A proline in a loop of the bacterial protein DszE sits amid the site studied here, flanked by aromatic, oily and charged side chains. A 64-residue minibinder is mutated against it, each round starting from the working design, the best so far. All structures and outcomes come from computed predictions, not binding measurements.

Target: MAKLVLINGSPSAQSRTGRLLDHFATELERDGWTVDHLALRTLPAVALLGADFAAPDLIAARERVEAAAAIIVATPVYKGAYTGLLKAFIDVLPQRALVDKSVLPIASGGTLAHYGVIDHALKPVLAALGATFTLPGLFVLDTDLKSAEAGGGFSAEILLRLESARLALGRLHGLTIRPATEADLPLRQYGS

Starting binder: MRKYPIGKGWYVSRPKDVLFLEHIVNGVSLDWFARPAEDGEAFVEYAARHFPEVDAEAFRRFVQ

Modelled complex:
Amino acid sequence: MAKLVLINGSPSAQSRTGRLLDHFATELERDGWTVDHLALRTLPAVALLGADFAAPDLIAARERVEAAAAIIVATPVYKGAYTGLLKAFIDVLPQRALVDKSVLPIASGGTLAHYGVIDHALKPVLAALGATFTLPGLFVLDTDLKSAEAGGGFSAEILLRLESARLALGRLHGLTIRPATEADLPLRQYGS
Amino acid sequence: MRKYPIGKGWYVSRPKDVLFLEHIVNGVSLDWFARPAEDGEAFVEYAARHFPEVDAEAFRRFVQ
Repeated sequence: MAKLVLINGSPSAQSRTGRLLDHFATELERDGWTVDHLALRTLPAVALLGADFAAPDLIAARERVEAAAAIIVATPVYKGAYTGLLKAFIDVLPQRALVDKSVLPIASGGTLAHYGVIDHALKPVLAALGATFTLPGLFVLDTDLKSAEAGGGFSAEILLRLESARLALGRLHGLTIRPATEADLPLRQYGS
Repeated sequence: MRKYPIGKGWYVSRPKDVLFLEHIVNGVSLDWFARPAEDGEAFVEYAARHFPEVDAEAFRRFVQ
């Protein structure tokens, strides 16, 4: 059984990124994943900030990560990087927490000037945890998320990007995912 | 994972028979696509149609 943990680094309960992740989780479950949404904001804040490795809720969270074959790490862009909440959780993971796992980084922000955050900030930390395979990642603009809220659905472009990620994660872990037709390949999201 | 250049700023790789086509500029992945390797020819044709900087012949050689 293929288990995937969705590490949600947003401190907000009502984040637009969280709604995207819930949609993605539904699609991943359709692909045959058992999806475990780990919202870091629900972990005890004093234990996280104090790096209390023995706290029961942190032990349980580390065990959920350890049991997963694939990890999604999602964060809004704060100050040109990931959230302090995400880093506090990363700091209590074992040194080799991501060995033998596929990792998909997801970041959201207000401007394309921040899309480099995945490569420049997030991937180096994931590599330090031994990530065996890190996908290129998804940067999502806040305006695209707002448009989805206004219409009750995500744009075709976001959905096609999510489909590429589903295909990659599934095939890397032996789930048979039928590819979309050529017409379903995503349009270029950014300028050339 | 090793990425092979196939044009200015474009790279391909093939972990576990998944083809990745990626546009990387100054170390940053600007865009990427993934298809099963068995769909490689259609993927090359898509790339050639939409991304003029991709060397379609090099991409085709990589998928074959």

Residues numbered above 100 belong to the target, and all others to the binder.

## Round 1

Asp31 forms a salt bridge with Arg161 and touches Arg188, while Phe33 rests on Pro186. What does Asp31→Tyr + Phe33→Met do?

Result: Predicted binding is essentially unchanged. Tyr31 only grazes Arg188, and Met33 grazes Ser164, so the old contacts seem dispensable here. The starting design stays.

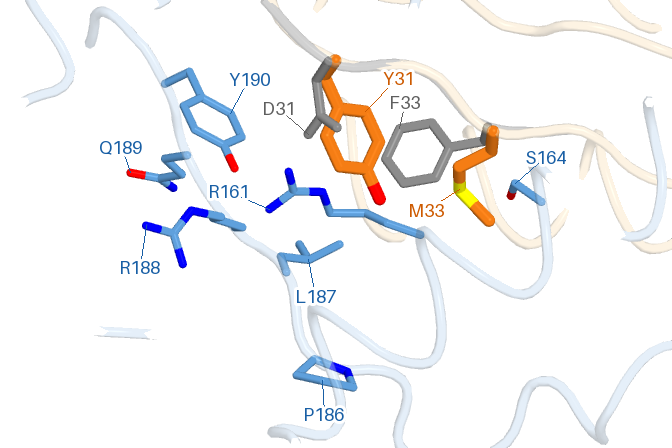
Asp31→Tyr + Phe33→Met near Arg161, Pro186 and Arg188, with old side chains gray, new ones orange and target residues blue. Only one of the repeated predictions is pictured each time, with dashes for its possible hydrogen bonds; a bond that most other predictions lack is treated as absent in the text.

## Round 2

Val28 lies against Tyr115, Gly116 and His120, and Ala34 skims the helix around Ala168. Arg35 touches Pro179 and Leu185, and Pro36 meets Leu167, Arg171 and Pro179. How does Val28→Ile + Ala34→Gly + Arg35→Tyr + Pro36→Ala fare?

Result: The variant is far less likely to bind, by the model, and is dropped. No reliable placement emerges to reveal which mutation is responsible.

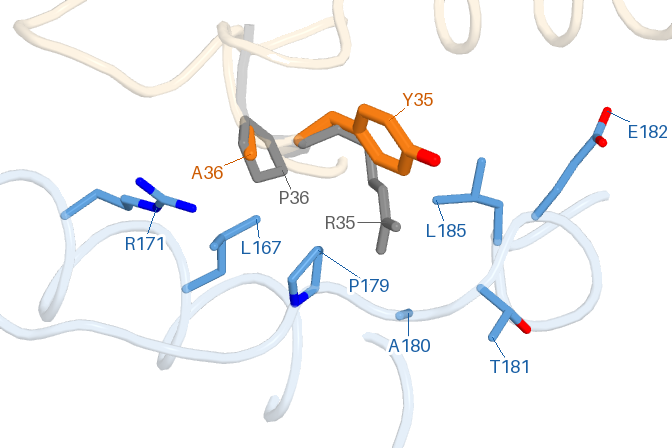
Arg35→Tyr + Pro36→Ala beside Leu167, Arg171, Pro179 and Leu185.

## Round 3

Glu22 leans on Pro136, and Arg35 on Pro179 and Leu185. What follows from Glu22→Trp + Arg35→Tyr?

Result: The pair is predicted to diminish binding and is discarded. Trp22 gains no new partner despite its bulk, and Tyr35 loses Pro179. Either could account for the decline.

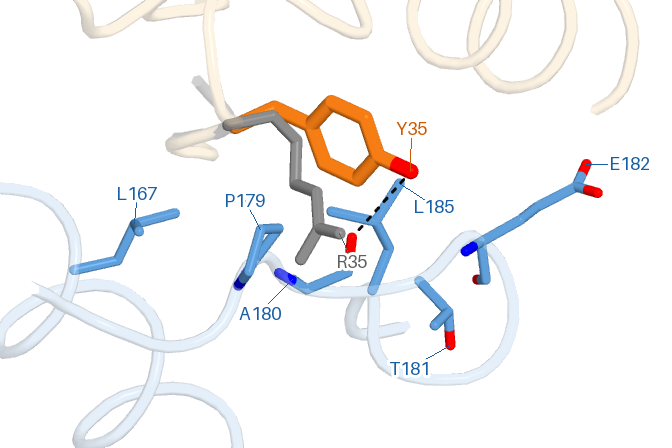
Arg35→Tyr near Pro179 and Leu185.

## Round 4

Pro15 sits against Phe133 and Leu172, and Leu30 against Tyr115. What about Pro15→Tyr + Leu30→Val?

Result: This variant is predicted to bind better and becomes the working design. Both positions keep their partners, Val30 adds backbone hydrogen bonds to Tyr115 and Arg161, and Asp17 pairs with Arg171. Tyrosine and valine both suit strands, which may steady the binder's sheet, though neither is tested alone.

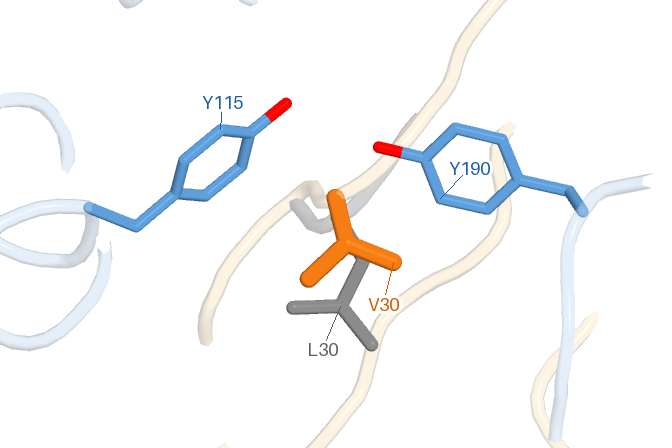
Leu30→Val beside Tyr115 and Tyr190.

## Round 5

Tyr15 and Val30 hold those contacts, Pro36 touches Leu167 and Arg171, and His50 touches Leu187. How does Tyr15→His + Val30→Arg + Pro36→Leu + His50→Asn compare?

Result: It is predicted to bind much worse and is rejected. Arg30 hydrogen-bonds to Tyr115, but the backbone bonds are gone, Asn50 scarcely reaches Leu187, and Glu38 loses its salt bridge with Arg171. These losses may add up.

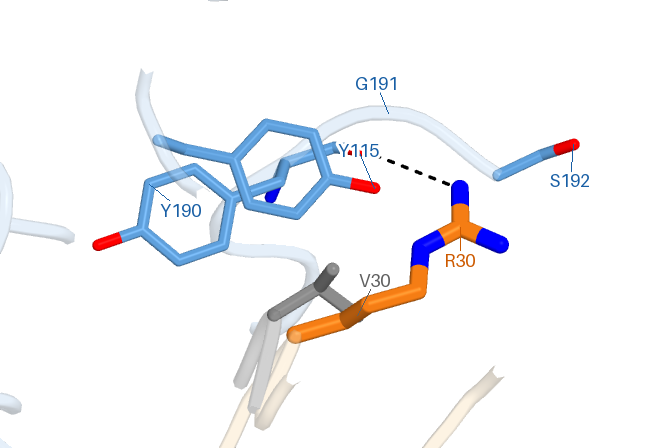
Val30→Arg near Tyr115 and Tyr190.

## Round 6

His23 has no lasting target contact, and Phe33 now rests on Arg188. Does His23→Phe + Phe33→His matter?

Result: Predicted binding holds level, and the working design stays. Phe23 finds no partner, and His33 brushes Ser164. The Asp17–Arg171 and Asp31–Arg161 salt bridges lapse, suggesting neither is essential.

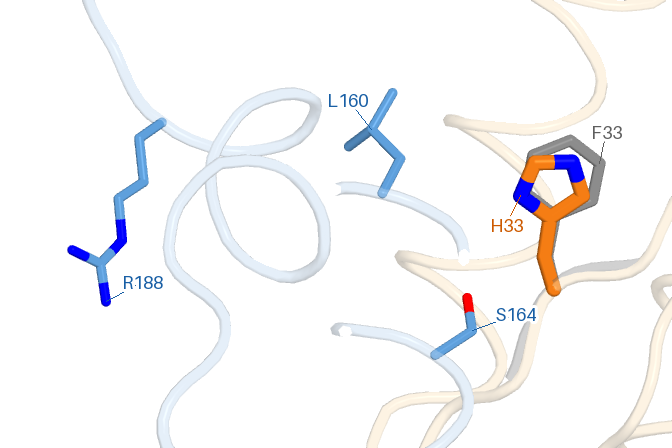
Phe33→His near Leu160, Ser164 and Arg188.

## Round 7

Asn26 grazes His120, Ser29 makes a backbone hydrogen bond to Asp119, Asp31 pairs with Arg161 and Arg188, and Tyr46 has no steady partner. What comes of Asn26→Asp + Ser29→Arg + Asp31→Asn + Tyr46→Arg?

Result: The set is predicted to diminish binding sharply and is abandoned. The model cannot place it with confidence. Arg29 might crowd the interface, but the cause is unresolved.

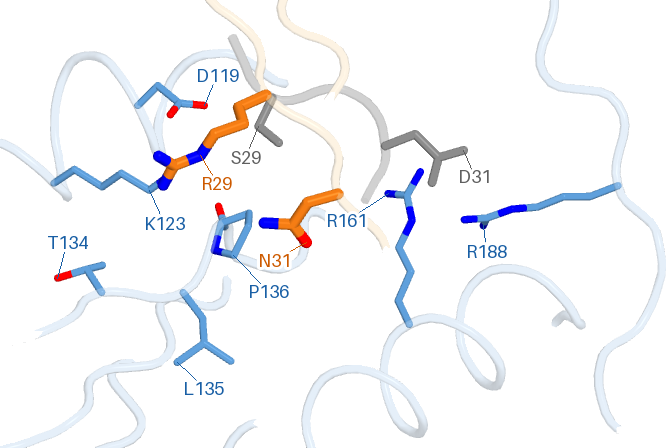
Ser29→Arg + Asp31→Asn, overlaid on the earlier pose, near Asp119, Arg161 and Arg188.

## Round 8

Ala34 lightly touches Ser164, Leu167 and Ala168, while Glu38 pairs with Arg171. What is the effect of Ala34→Gly + Glu38→Pro?

Result: By the model, this variant is much less likely to bind, so it is dropped. Pro38 touches Arg171 but cannot form a salt bridge, and Pro36 loses Leu167. The missing charge is a plausible cause, as is glycine loosening the strand.

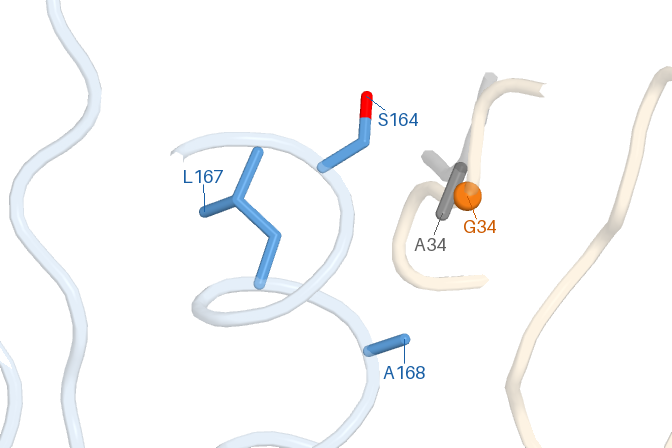
Ala34→Gly facing Ser164, Leu167 and Ala168.

## Round 9

Tyr15 covers Phe133 and Leu172, and Val30 lies on Tyr115. Where does Tyr15→Gln + Val30→Ile lead?

Result: The variant is about as likely to bind, by the model, and is not adopted. Gln15 keeps both partners, and Ile30 retains its packing and backbone bond with Tyr115. Position 15 apparently needs no ring.

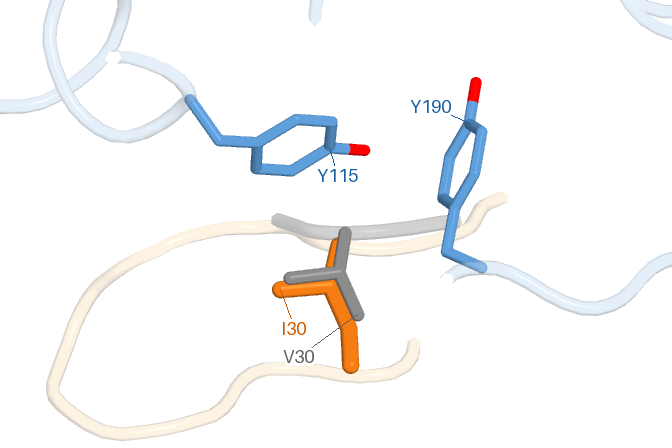
Val30→Ile beside Tyr115 and Tyr190.

## Round 10

Tyr15 and Val30 are as before, Pro36 meets Leu167 and Arg171, and Tyr46 remains unpartnered. How does Tyr15→His + Val30→Leu + Pro36→Ala + Tyr46→Trp perform?

Result: Predicted binding is similar, so nothing carries forward. Ala36 makes only faint contact, but Leu30 adds Tyr190 and Trp46 reaches Glu182 and Leu185, perhaps compensating. His15 now looks an unlikely sole cause of round 5's decline.

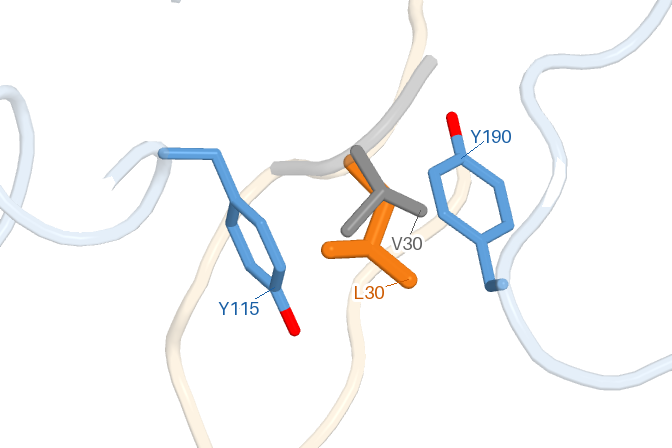
Val30→Leu near Tyr115 and Tyr190.

## Round 11

Phe20 nestles against Phe133, Pro136 and Ala168, and Glu22 touches Pro136. Asp31 pairs with Arg161 and Arg188, and Glu38 with Arg171. What happens with Phe20→Gly + Glu22→Asp + Asp31→His + Glu38→Asp?

Result: The design is predicted to bind far worse and is discarded. It has no dependable pose. Removing Phe20's ring probably leaves the oily patch uncovered, although the other mutations may contribute.

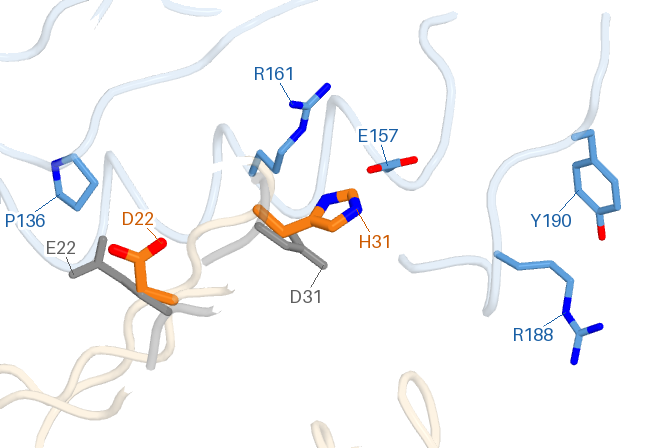
Asp31→His + Glu22→Asp near Pro136, Arg161 and Arg188.

## Round 12

Pro5 and Gly9 make no regular target contact, Ser29 bonds through its backbone to Asp119, and Phe33 touches Arg188. What does Pro5→Arg + Gly9→Asn + Ser29→Asn + Phe33→His bring?

Result: Together these are predicted to boost binding, and all four enter the working design. Asn29 keeps the Asp119 bond and also reaches Pro136, while His33 brushes Ser164. The added packing may help, though Arg5 and Asn9, still without partners, could act through the fold.

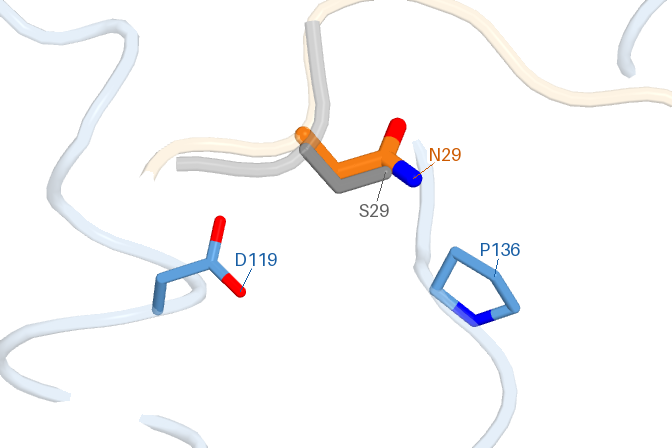
Ser29→Asn beside Asp119 and Pro136.

## Round 13

Asp17 pairs with Arg171, Phe20 covers the Phe133 patch, and Val30 rests on Tyr115. Trp32 lies among Leu135, Pro136, Ser164 and Ala165, hydrogen-bonding to Gly137's backbone. What about Asp17→Asn + Phe20→Ser + Val30→Ser + Trp32→Phe?

Result: The model makes this variant far less likely to bind, and it is rejected. No convincing complex forms. Serines offer little oily surface and phenylalanine lacks tryptophan's ring NH, so several anchors probably weaken together.

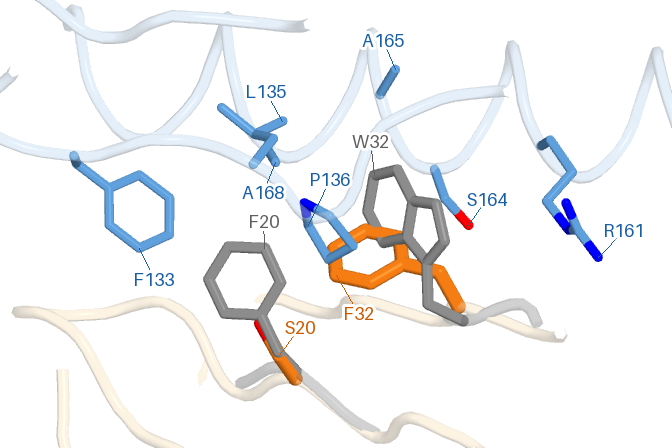
Trp32→Phe + Phe20→Ser, overlaid on the earlier pose, near Phe133, Pro136 and Ala165.

## Round 14

Phe20 meets Phe133, Pro136 and Ala168, and Glu22 meets Pro136. Arg35 grazes Leu167, and His50 grazes Glu182 and Tyr190. How does Phe20→Ile + Glu22→Asn + Arg35→Leu + His50→Tyr turn out?

Result: These mutations are predicted to diminish binding greatly and are dropped. Ile20 misses Ala168, Asn22 hardly reaches Pro136, and Leu35 and Tyr50 make only light contact. Thinner coverage around Pro136 is a likely explanation.

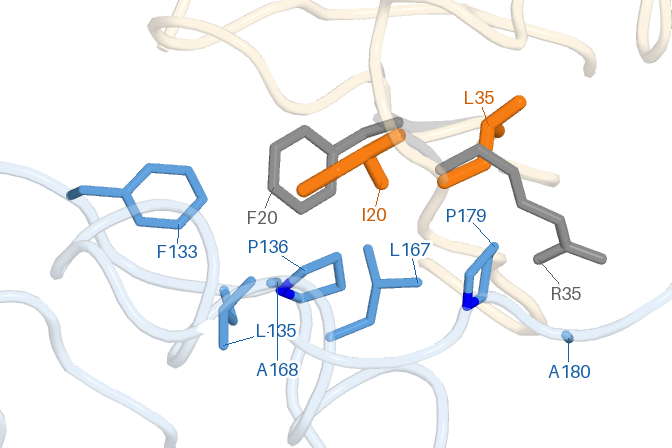
Phe20→Ile + Arg35→Leu near Phe133, Pro136, Leu167 and Ala168.

## Round 15

Tyr15 and Phe20 share Phe133, Asn29 contacts Asp119 and Pro136, and Arg35 skims Leu167. What does Tyr15→Arg + Phe20→Trp + Asn29→Arg + Arg35→Glu do?

Result: The variant is predicted to bind much worse and is set aside. Its placement is uncertain. Trp20 may be too large for the patch, but Arg29 also appeared in round 7's decline.

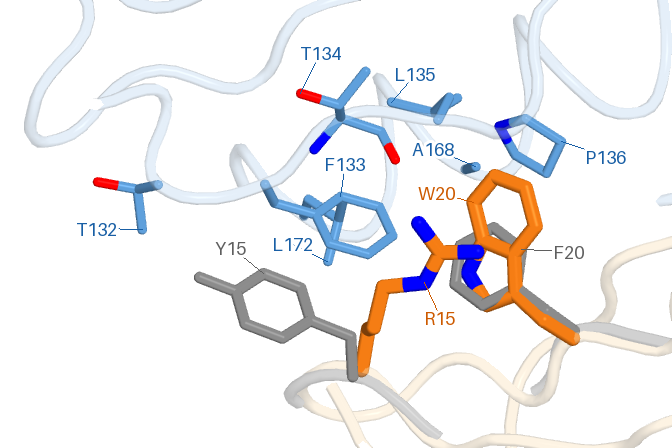
Phe20→Trp + Tyr15→Arg, overlaid on the earlier pose, near Phe133, Pro136 and Leu172.

## Round 16

His23, Ala37, Glu41 and Phe51 all lack steady target contacts. What follows from His23→Phe + Ala37→Val + Glu41→Pro + Phe51→Tyr?

Result: This variant is more likely to bind, by the model, and becomes the working design. The pose shifts, and Tyr51 packs on Pro186, Leu187 and Gln189 while hydrogen-bonding to Leu187's backbone. Phe23, unpartnered in round 6, meets Gln189 and Ser192, and Trp10 and Val25 also reach this tail of the target. Val37 and Pro41 remain unpartnered. The broader grip probably explains the gain, though no mutation is isolated.

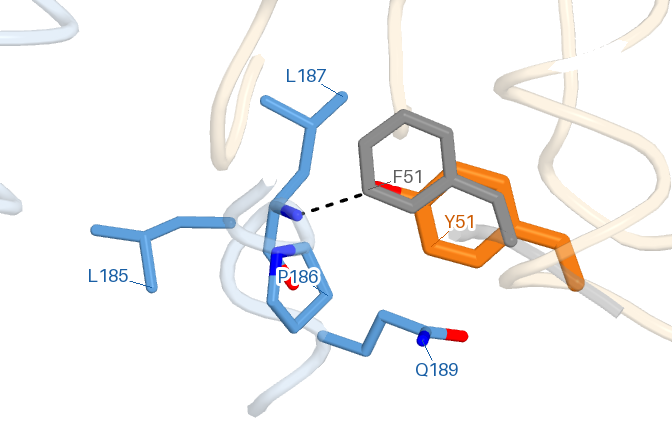
Phe51→Tyr beside Pro186, Leu187 and Gln189.

## What the target wants

The best design carries the mutations of rounds 4, 12 and 16. It is predicted to bind far better than the start, with a confidently modelled interface.

Final binder: MRKYRIGKNWYVSRYKDVLFLEFIVNGVNVDWHARPVEDGPAFVEYAARHYPEVDAEAFRRFVQ

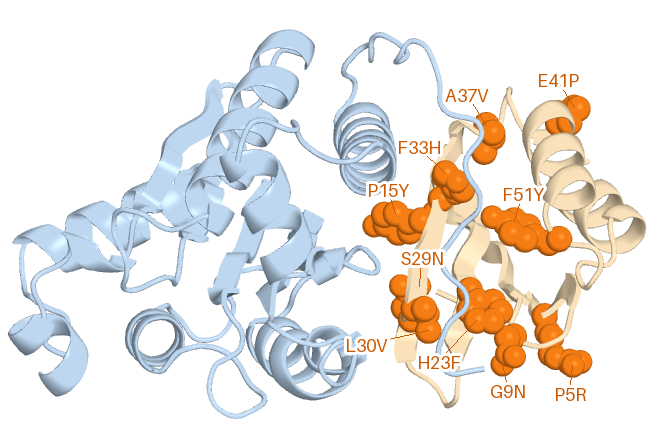
The final complex, with the target pale blue, the binder pale orange and side chains that differ from the start as orange spheres.

The predictions favor a hydrophobic center, with Phe20 over Phe133, Pro136 and Ala168, and Trp32 beside Pro136, bonding to Gly137. Around it they favor valine at 28 and an aliphatic residue at 30 against Tyr115, Asn29 by Asp119, Glu22 on Pro136, and Glu38 opposite Arg171. Aromatic side chains at 10, 23 and 51 extend the interface along the target's tail. Positions 15 and 33 accept varied chemistry, and Asp31's salt bridge to Arg161 appears optional.

The predictions disfavor replacing Phe20, Trp32, Glu22, Arg35 or Glu38, placing arginine at 29, arginine or serine at 30, or glycine at 34. Each was tried only alongside other mutations, so these cautions remain inferences.